Scientist: A tryptophan stands out among the tyrosines on the helical surface of our target, an acyltransferase from Clostridia.
The target sequence is: MLNFGGFMRYSVWYYRRLGIKIEGAITYICPDVYFDSADYSAITIQTGVTISREVLFLVHDYSVHTAMVNVGWNAPKGKTAHFIKPIKVGKDSFVGARATLLPGTEIGENCIIGTGSVVKGKIPDNSIVIGNPARVIGNTKDWARKKLEIKDWVL
The starting minibinder, our first parent sequence, is: MSYDDVLKELAKTMVEFEREENDELSFDGFSDEEKRAALKHPLSLELPGDLAKKNEEFREAAERLRDDVDKMSNEEFDELMKKLEKHVKEAMQ

Structure prediction before any mutation:
């Protein structure tokens, strides 16, 4: 992960101009992250967050339209039913590569979202989650303490 | 649309950032690899936002340039960076 301070500040400035609610300082947002343009203001990213490559922020859902038509709803001509639900990534959380954040996702503080996870709903603080659908498999503080002991990492 | 046109618009946005945030963007001290990585950030942001949304040709050129940044020779990249620097100077005037 290349972290160029000035260019990260530039990116955050630009994201804020799009309407994304970015609080404080961001550790890193990979350039290839997709932010759903349906409503940038529905996305909140708190301080210290890292968003890895190819993460998808999806705040809207048009699939509800087709489902409702198939149970007899008469859609107005030229209109597509949809909903928008906010996404929040809490302070100091790490979102792994290719994770998908679905409408209404609320990630707590100090969470790790595993690579390729599909996240929906509320994720408690200090959680490690993986999978599709994502589920809590551990605690970040416990995992961090073990890493300080085992020291299988480098600088 | 040319890569030079993309660089002109990027330069304008970089200068706008520097003025609004009272901040400075610099490539000084970066290796060629680091410069390429740094440049990909603004090229991925659909620069300039409203122009890129309204002009498909511009958006496609910016995306092509972003993808080419990793592939071009050091000589080609050096020429690209010289053009960007020139446009930044012009945008500051």
């Amino acid at each position: 992960m290349l972290n160029f301070g000035g260019f990260m500040r530039y990116s955050v400035w630009y994201y804020r101009r799009l309407g994304i609610k970015i609080e404080g300082a961001i550790t890193y947002i990979c350039p290839d992250v997709y932010f759903d343009s349906a409503d940038y203001s529905a996305i909140t990213i708190q301080t210290g967050v890292t968003i890895s490559r190819e993460v998808l922020f999806l705040v809207h859902d048009y699939s509800v339209h087709t489902a409702m038509v198939n149970v007899g709803w008469n859609a107005p001509k030229g209109k597509t039913a949809h909903f928008i639900k906010p996404i929040k990534v809490g302070k100091d959380s790490f979102v792994g590569a290719r994770a998908t954040l679905l409408p209404g996702t609320e990630i707590g503080e100090n969470c790790i979202i595993g690579t390729g996870s599909v996240v929906k709903g509320k994720i408690p603080d200090n959680s490690i989650v993986i999978g599709n659908p994502a589920r809590v498999i551990g605690n970040t503080k416990d995992w961090a303490r073990k890493k300080l002991e085992i020291k299988d990492w480098v600088l | 649309m040319s890569y030079d046109d993309v660089l002109k618009e990027l330069a304008k946005t970089m200068v706008e950032f520097e003025r609004e945030e009272n901040d400075e963007l610099s490539f000084d001290g970066f290796s060629d690899e680091e410069k390429r990585a740094a440049l990909k950030h603004p090229l991925s942001l659909e620069l300039p936002g409203d122009l890129a949304k309204k002009n498909e040709e511009f958006r496609e050129a910016a995306e092509r340039l972003r993808d080419d940044v990793d592939k071009m020779s050091n000589e080609e990249f050096d020429e690209l960076m010289k053009k960007l620097e020139k446009h930044v100077k012009e945008a500051m005037q």

Colleague: That is target W13. The binder lays helix 1, a loop and helix 2 across this site. Every structure and outcome we discuss is computed rather than measured.

Scientist: What verdict would you give D to N at position 23, in the binder's loop?

Colleague: Unfavourable; predicted binding goes down. D23 forms a salt bridge with target R9, and the mutant has no reliable pose. Asparagine is similar in shape but neutral, so the charge probably matters.

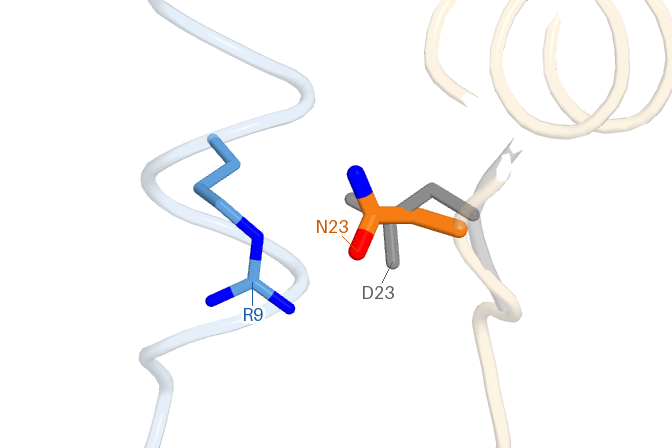
D to N at position 23 beside target R9, with the old side chain gray, the new one orange and target residues blue. Only one of the repeated predictions is pictured each time, with dashes for its possible hydrogen bonds; only those that persist from model to model count as bonds in the text.

Scientist: Could F to T at position 17 weaken the interaction?

Colleague: Yes, it is predicted to. From helix 1, F17 rests against target R9, Y10 and W13. The mutant cannot be placed confidently, perhaps because threonine is too small to fill the ring's space.

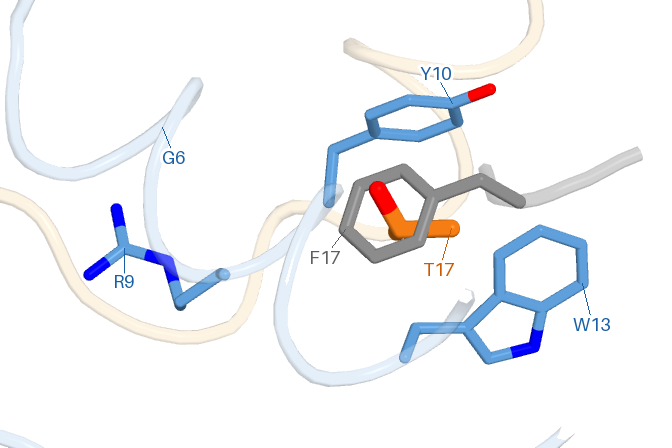
F to T at position 17, with target G6, R9, Y10 and W13.

Scientist: Is L to Y at position 45 likely to make the binder stickier?

Colleague: No, it is modelled as less sticky. L45, in helix 2, nestles among target Y10, Y14 and Y15. The mutant's pose is uncertain, but a rigid, bulkier ring may not fit there.

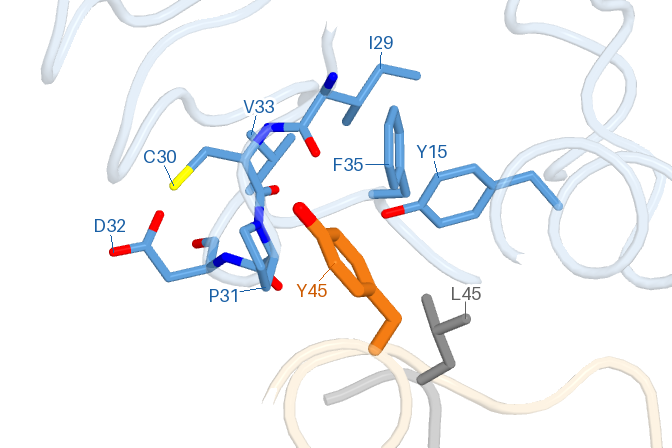
L to Y at position 45, overlaid on the parent's pose, near target Y15, P31 and F35.

Scientist: How would you judge F to D at position 27?

Colleague: Unfavourable; computed binding drops. This loop phenylalanine leans on target F7, and no clear pose emerges without it. A carboxylate is presumably a poor partner for that nonpolar ring.

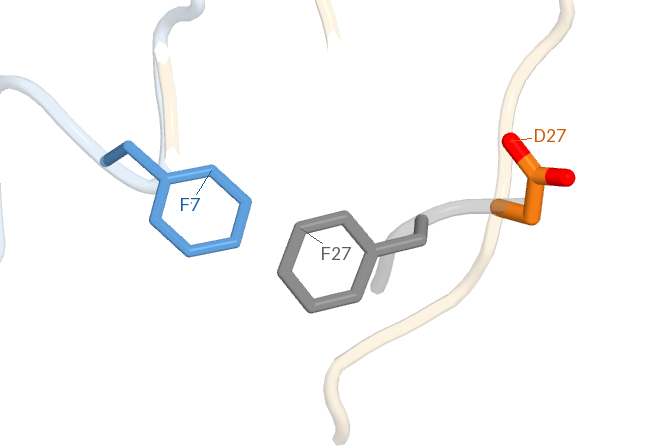
F to D at position 27, overlaid on the parent's pose, with target F7.

Scientist: Might E to I at position 21 loosen the interaction?

Colleague: Yes, that is the prediction. E21, in helix 1, lies against target W13, and the mutant finds no convincing pose. The contacts don't explain why, since isoleucine could also pack against tryptophan.

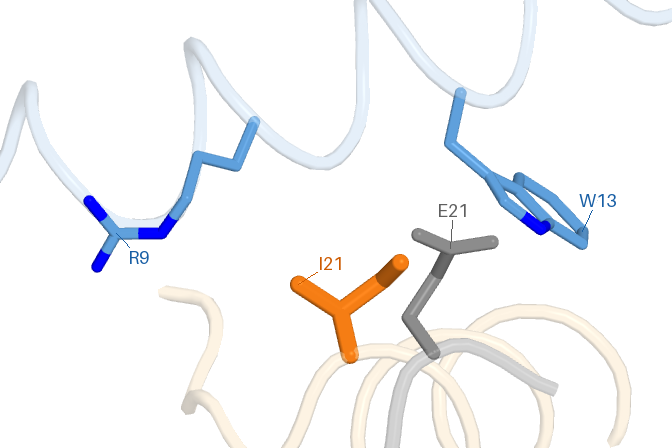
E to I at position 21, with target R9 and W13.

Scientist: Would L to E at position 25 make it stickier?

Colleague: No, I expect it to be less sticky. From the loop, L25 covers target G6, F7 and Y10. The mutant has no dependable pose, plausibly because burying a charge there is costly.

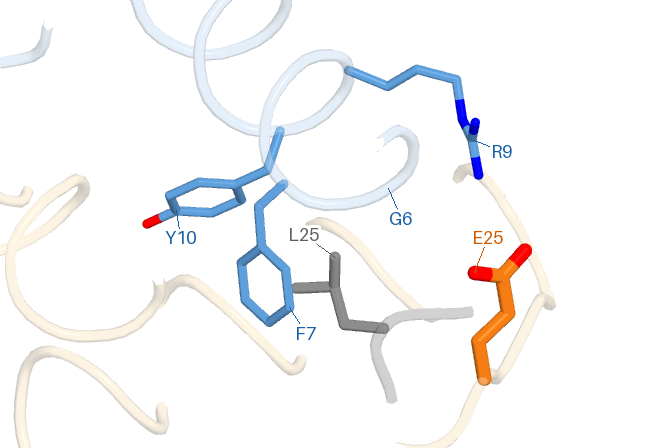
L to E at position 25, overlaid on the parent's pose, with target G6, F7, R9 and Y10.

Scientist: What is your verdict on P to M at position 42?

Colleague: Favourable; predicted binding goes up. P42, in helix 2, touches target Y10, while methionine reaches F7 too. Elsewhere, binder A37 loses contact with target F4, and binder L47 with target Y14. The added reach may help, as may removing a proline from a helix. This mutant becomes the parent sequence.

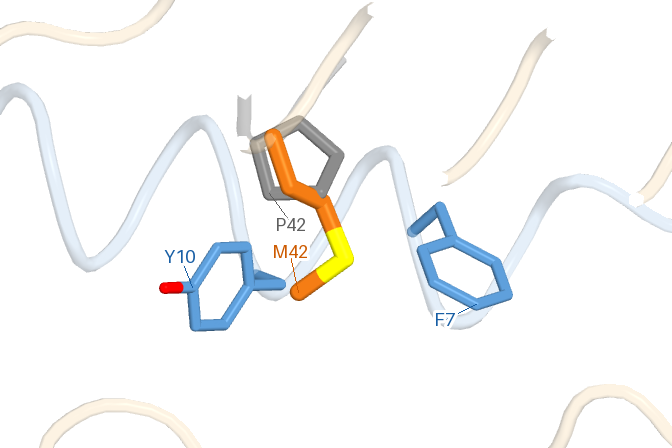
P to M at position 42, with target F7 and Y10.

Scientist: With M42 in place, could F to T at position 17 weaken the interaction?

Colleague: Yes, and the predicted loss is large. F17 still sits against target R9, Y10 and W13 in the parent sequence, and threonine again leaves the pose unresolved. M42 apparently cannot compensate for the missing ring.

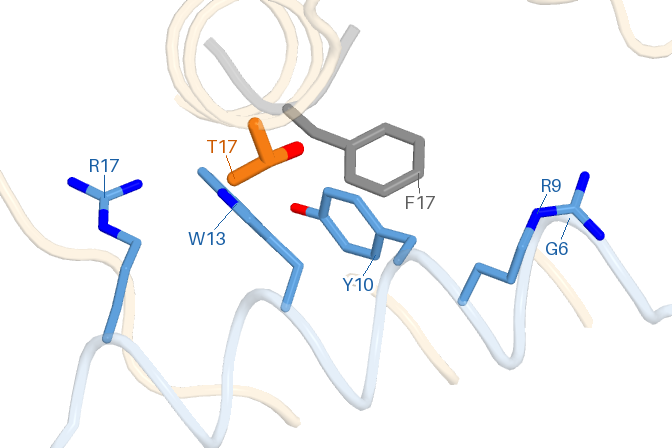
F to T at position 17, overlaid on the parent's pose, with target R9, Y10 and W13.

Scientist: Is E to S at position 16 likely to make it stickier?

Colleague: No, it is predicted to be far less sticky. E16, in helix 1, lies along target W13 and forms a salt bridge with R17. The mutant has no trustworthy pose; serine probably lacks the reach and charge for those jobs.

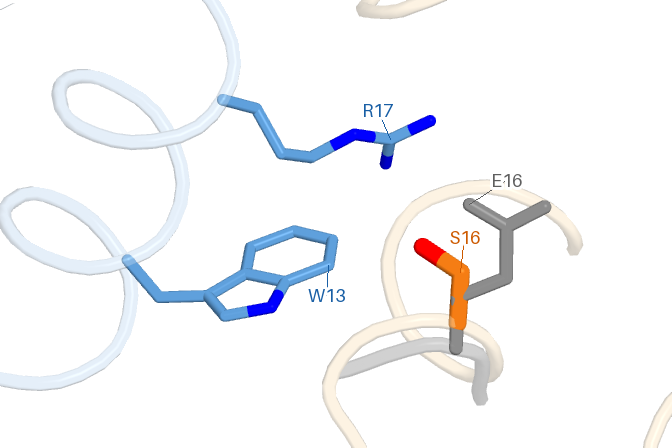
E to S at position 16, overlaid on the parent's pose, with target W13 and R17.

Scientist: How do you rate F to W at position 30?

Colleague: Neutral; computed binding is about flat. In the loop, F30 contacts target F4 and F7. Tryptophan keeps F7 but trades F4 for L2 and N3, and the exchange seems to even out. The parent sequence keeps F30.

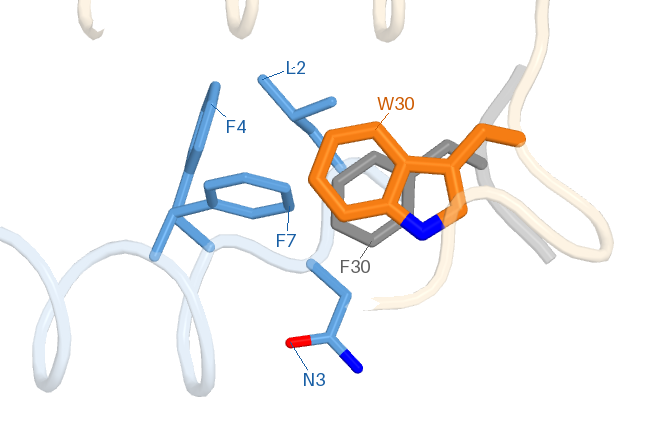
F to W at position 30, with target L2, N3, F4 and F7.

Scientist: Could M to S at position 42 weaken the interaction?

Colleague: Unlikely; it is predicted to strengthen it. Serine only grazes target F7 and Y10, where methionine packs. However, binder E46 gains a hydrogen bond to target Y14, and binder P48 now meets target L18. Since both replacements outdo proline, helix 2 may simply settle better without it. S42 joins the parent sequence.

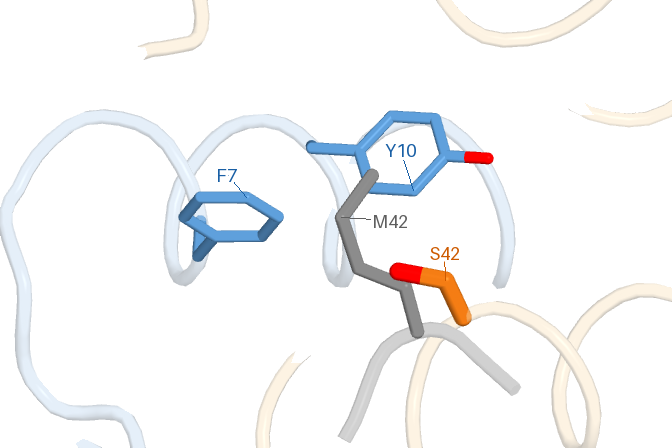
M to S at position 42, with target F7 and Y10.

Scientist: Should T to I at position 13 make the binder stickier?

Colleague: No, it is modelled as much less sticky. Binder T13, in helix 1, tucks against target Y10, W13 and Y14. The mutant cannot be positioned with confidence, and my guess is that isoleucine crowds those rings.

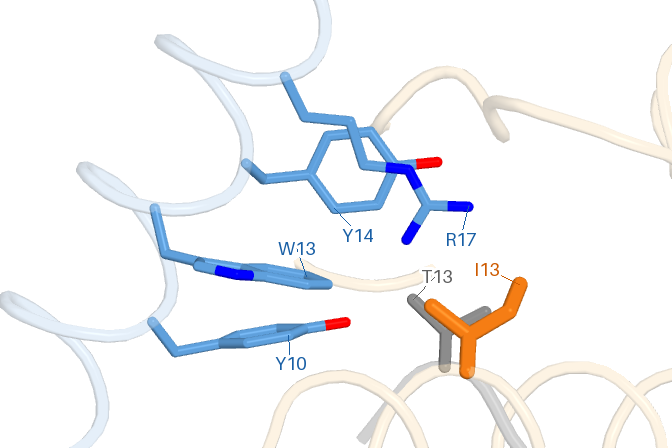
T to I at position 13, overlaid on the parent's pose, with target Y10, W13, Y14 and R17.

Scientist: What verdict would you give E to V at position 16?

Colleague: Strongly unfavourable; predicted binding falls sharply, with no credible pose. Like serine, valine is short and uncharged. Both results suggest that glutamate's reach across target W13 to pair with R17 is what counts.

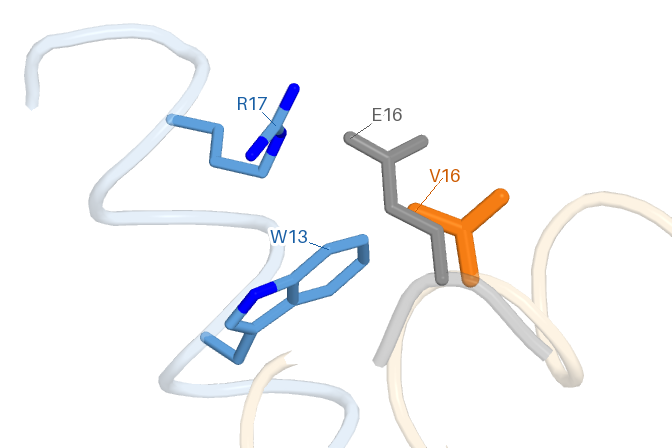
E to V at position 16, with target W13 and R17.

Scientist: Might P to M at position 48 weaken the interaction?

Colleague: Unlikely; it is predicted to strengthen it greatly. P48, in helix 2, touches target L18 and Y40. Methionine keeps those and adds Y15 and F35, so its flexible chain seems to fill a hydrophobic pocket. Losing another proline may help too. Meanwhile, target Y14 loses its hydrogen bond with binder E46 and gains a backbone hydrogen bond with binder L45. The parent sequence now carries S42 and M48.

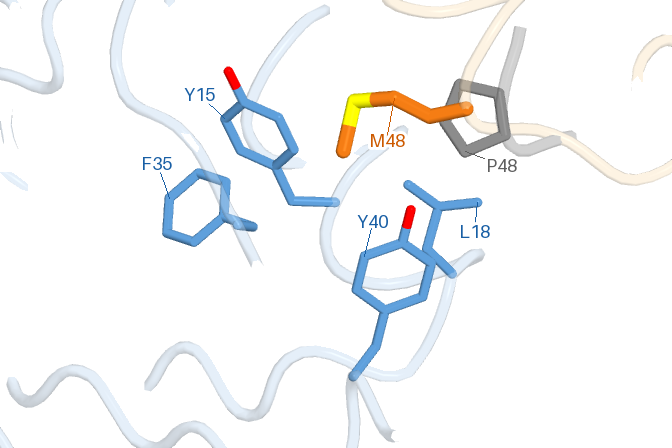
P to M at position 48, with target Y15, L18, F35 and Y40.

Scientist: Is E to M at position 46 likely to make it stickier?

Colleague: No, predicted binding is about unchanged. E46, in helix 2, now just brushes target Y10 and Y14, and methionine only skims Y14. Binder F30 picks up target L2, without evident benefit. We keep E46.

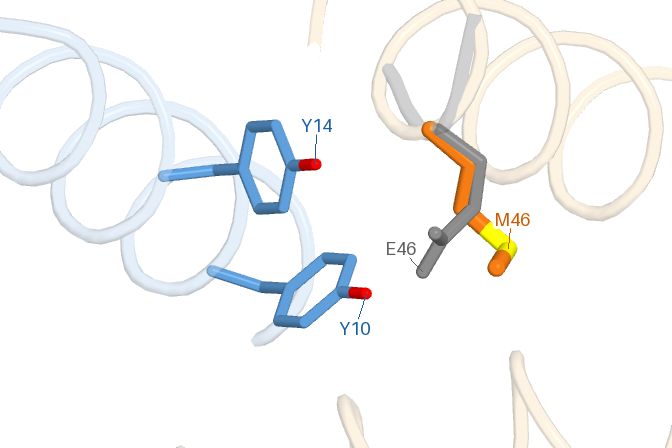
E to M at position 46, with target Y10 and Y14.

Scientist: What is your verdict on E to Q at position 46?

Colleague: Neutral; modelled binding stays level, and the parent sequence stands. Glutamine makes the same faint contact with target Y10 and Y14. With acidic, polar and nonpolar side chains faring alike, this position probably contributes little.

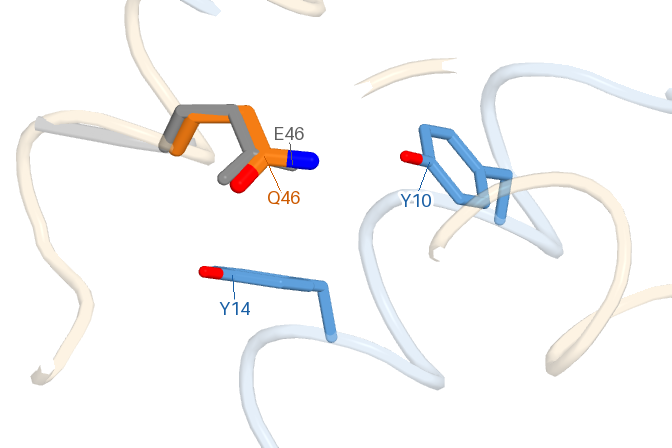
E to Q at position 46, with target Y10 and Y14.

Scientist: Could E to D at position 34 weaken the interaction?

Colleague: Unlikely; it is predicted to stay similar. E34, in helix 2, rests on target F4, while the shorter aspartate makes no lasting contact with the target. That contact looks dispensable, though the change gains nothing and E34 stays.

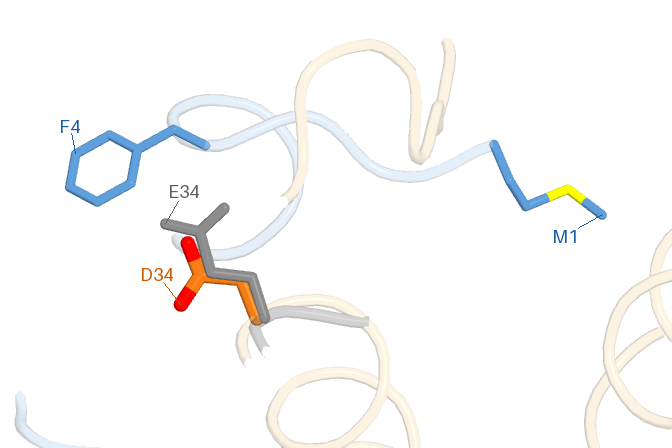
E to D at position 34, with target M1 and F4.

Scientist: Which design comes out best overall?

Colleague: The one with P to S at position 42 and P to M at position 48. Its modelled interface is confident, and it is predicted to bind far better than the start.
Its sequence is: MSYDDVLKELAKTMVEFEREENDELSFDGFSDEEKRAALKHSLSLELMGDLAKKNEEFREAAERLRDDVDKMSNEEFDELMKKLEKHVKEAMQ

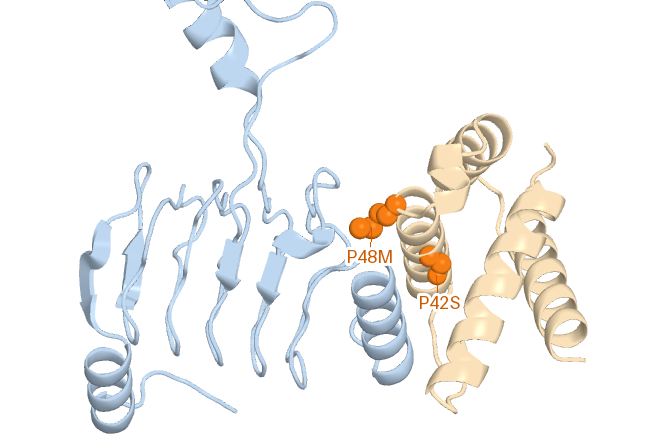
The final complex, with the target pale blue, the binder pale orange and side chains that differ from the start as orange spheres.

Scientist: So what does this target want from a binder?

Colleague: The predictions favour close nonpolar packing on its aromatic rings, flanked by acids for its arginines. On the binder, that means small T13 and aromatic F17 against target Y10 and W13, with E21 also beside W13. Binder L25 and F27 cover target F7, L45 fits among the tyrosines, and a long, flexible M48 reaches target Y15, L18, F35 and Y40. Binder E16 and D23 pair with target R17 and R9, respectively.

At binder position 42, serine is favoured over methionine, and both over proline. Positions 30, 34 and 46 tolerate the changes tried. The predictions argue against neutralising 16 or 23, putting acids at 25 or 27, shrinking 17, enlarging 13 or 45, or placing isoleucine at 21.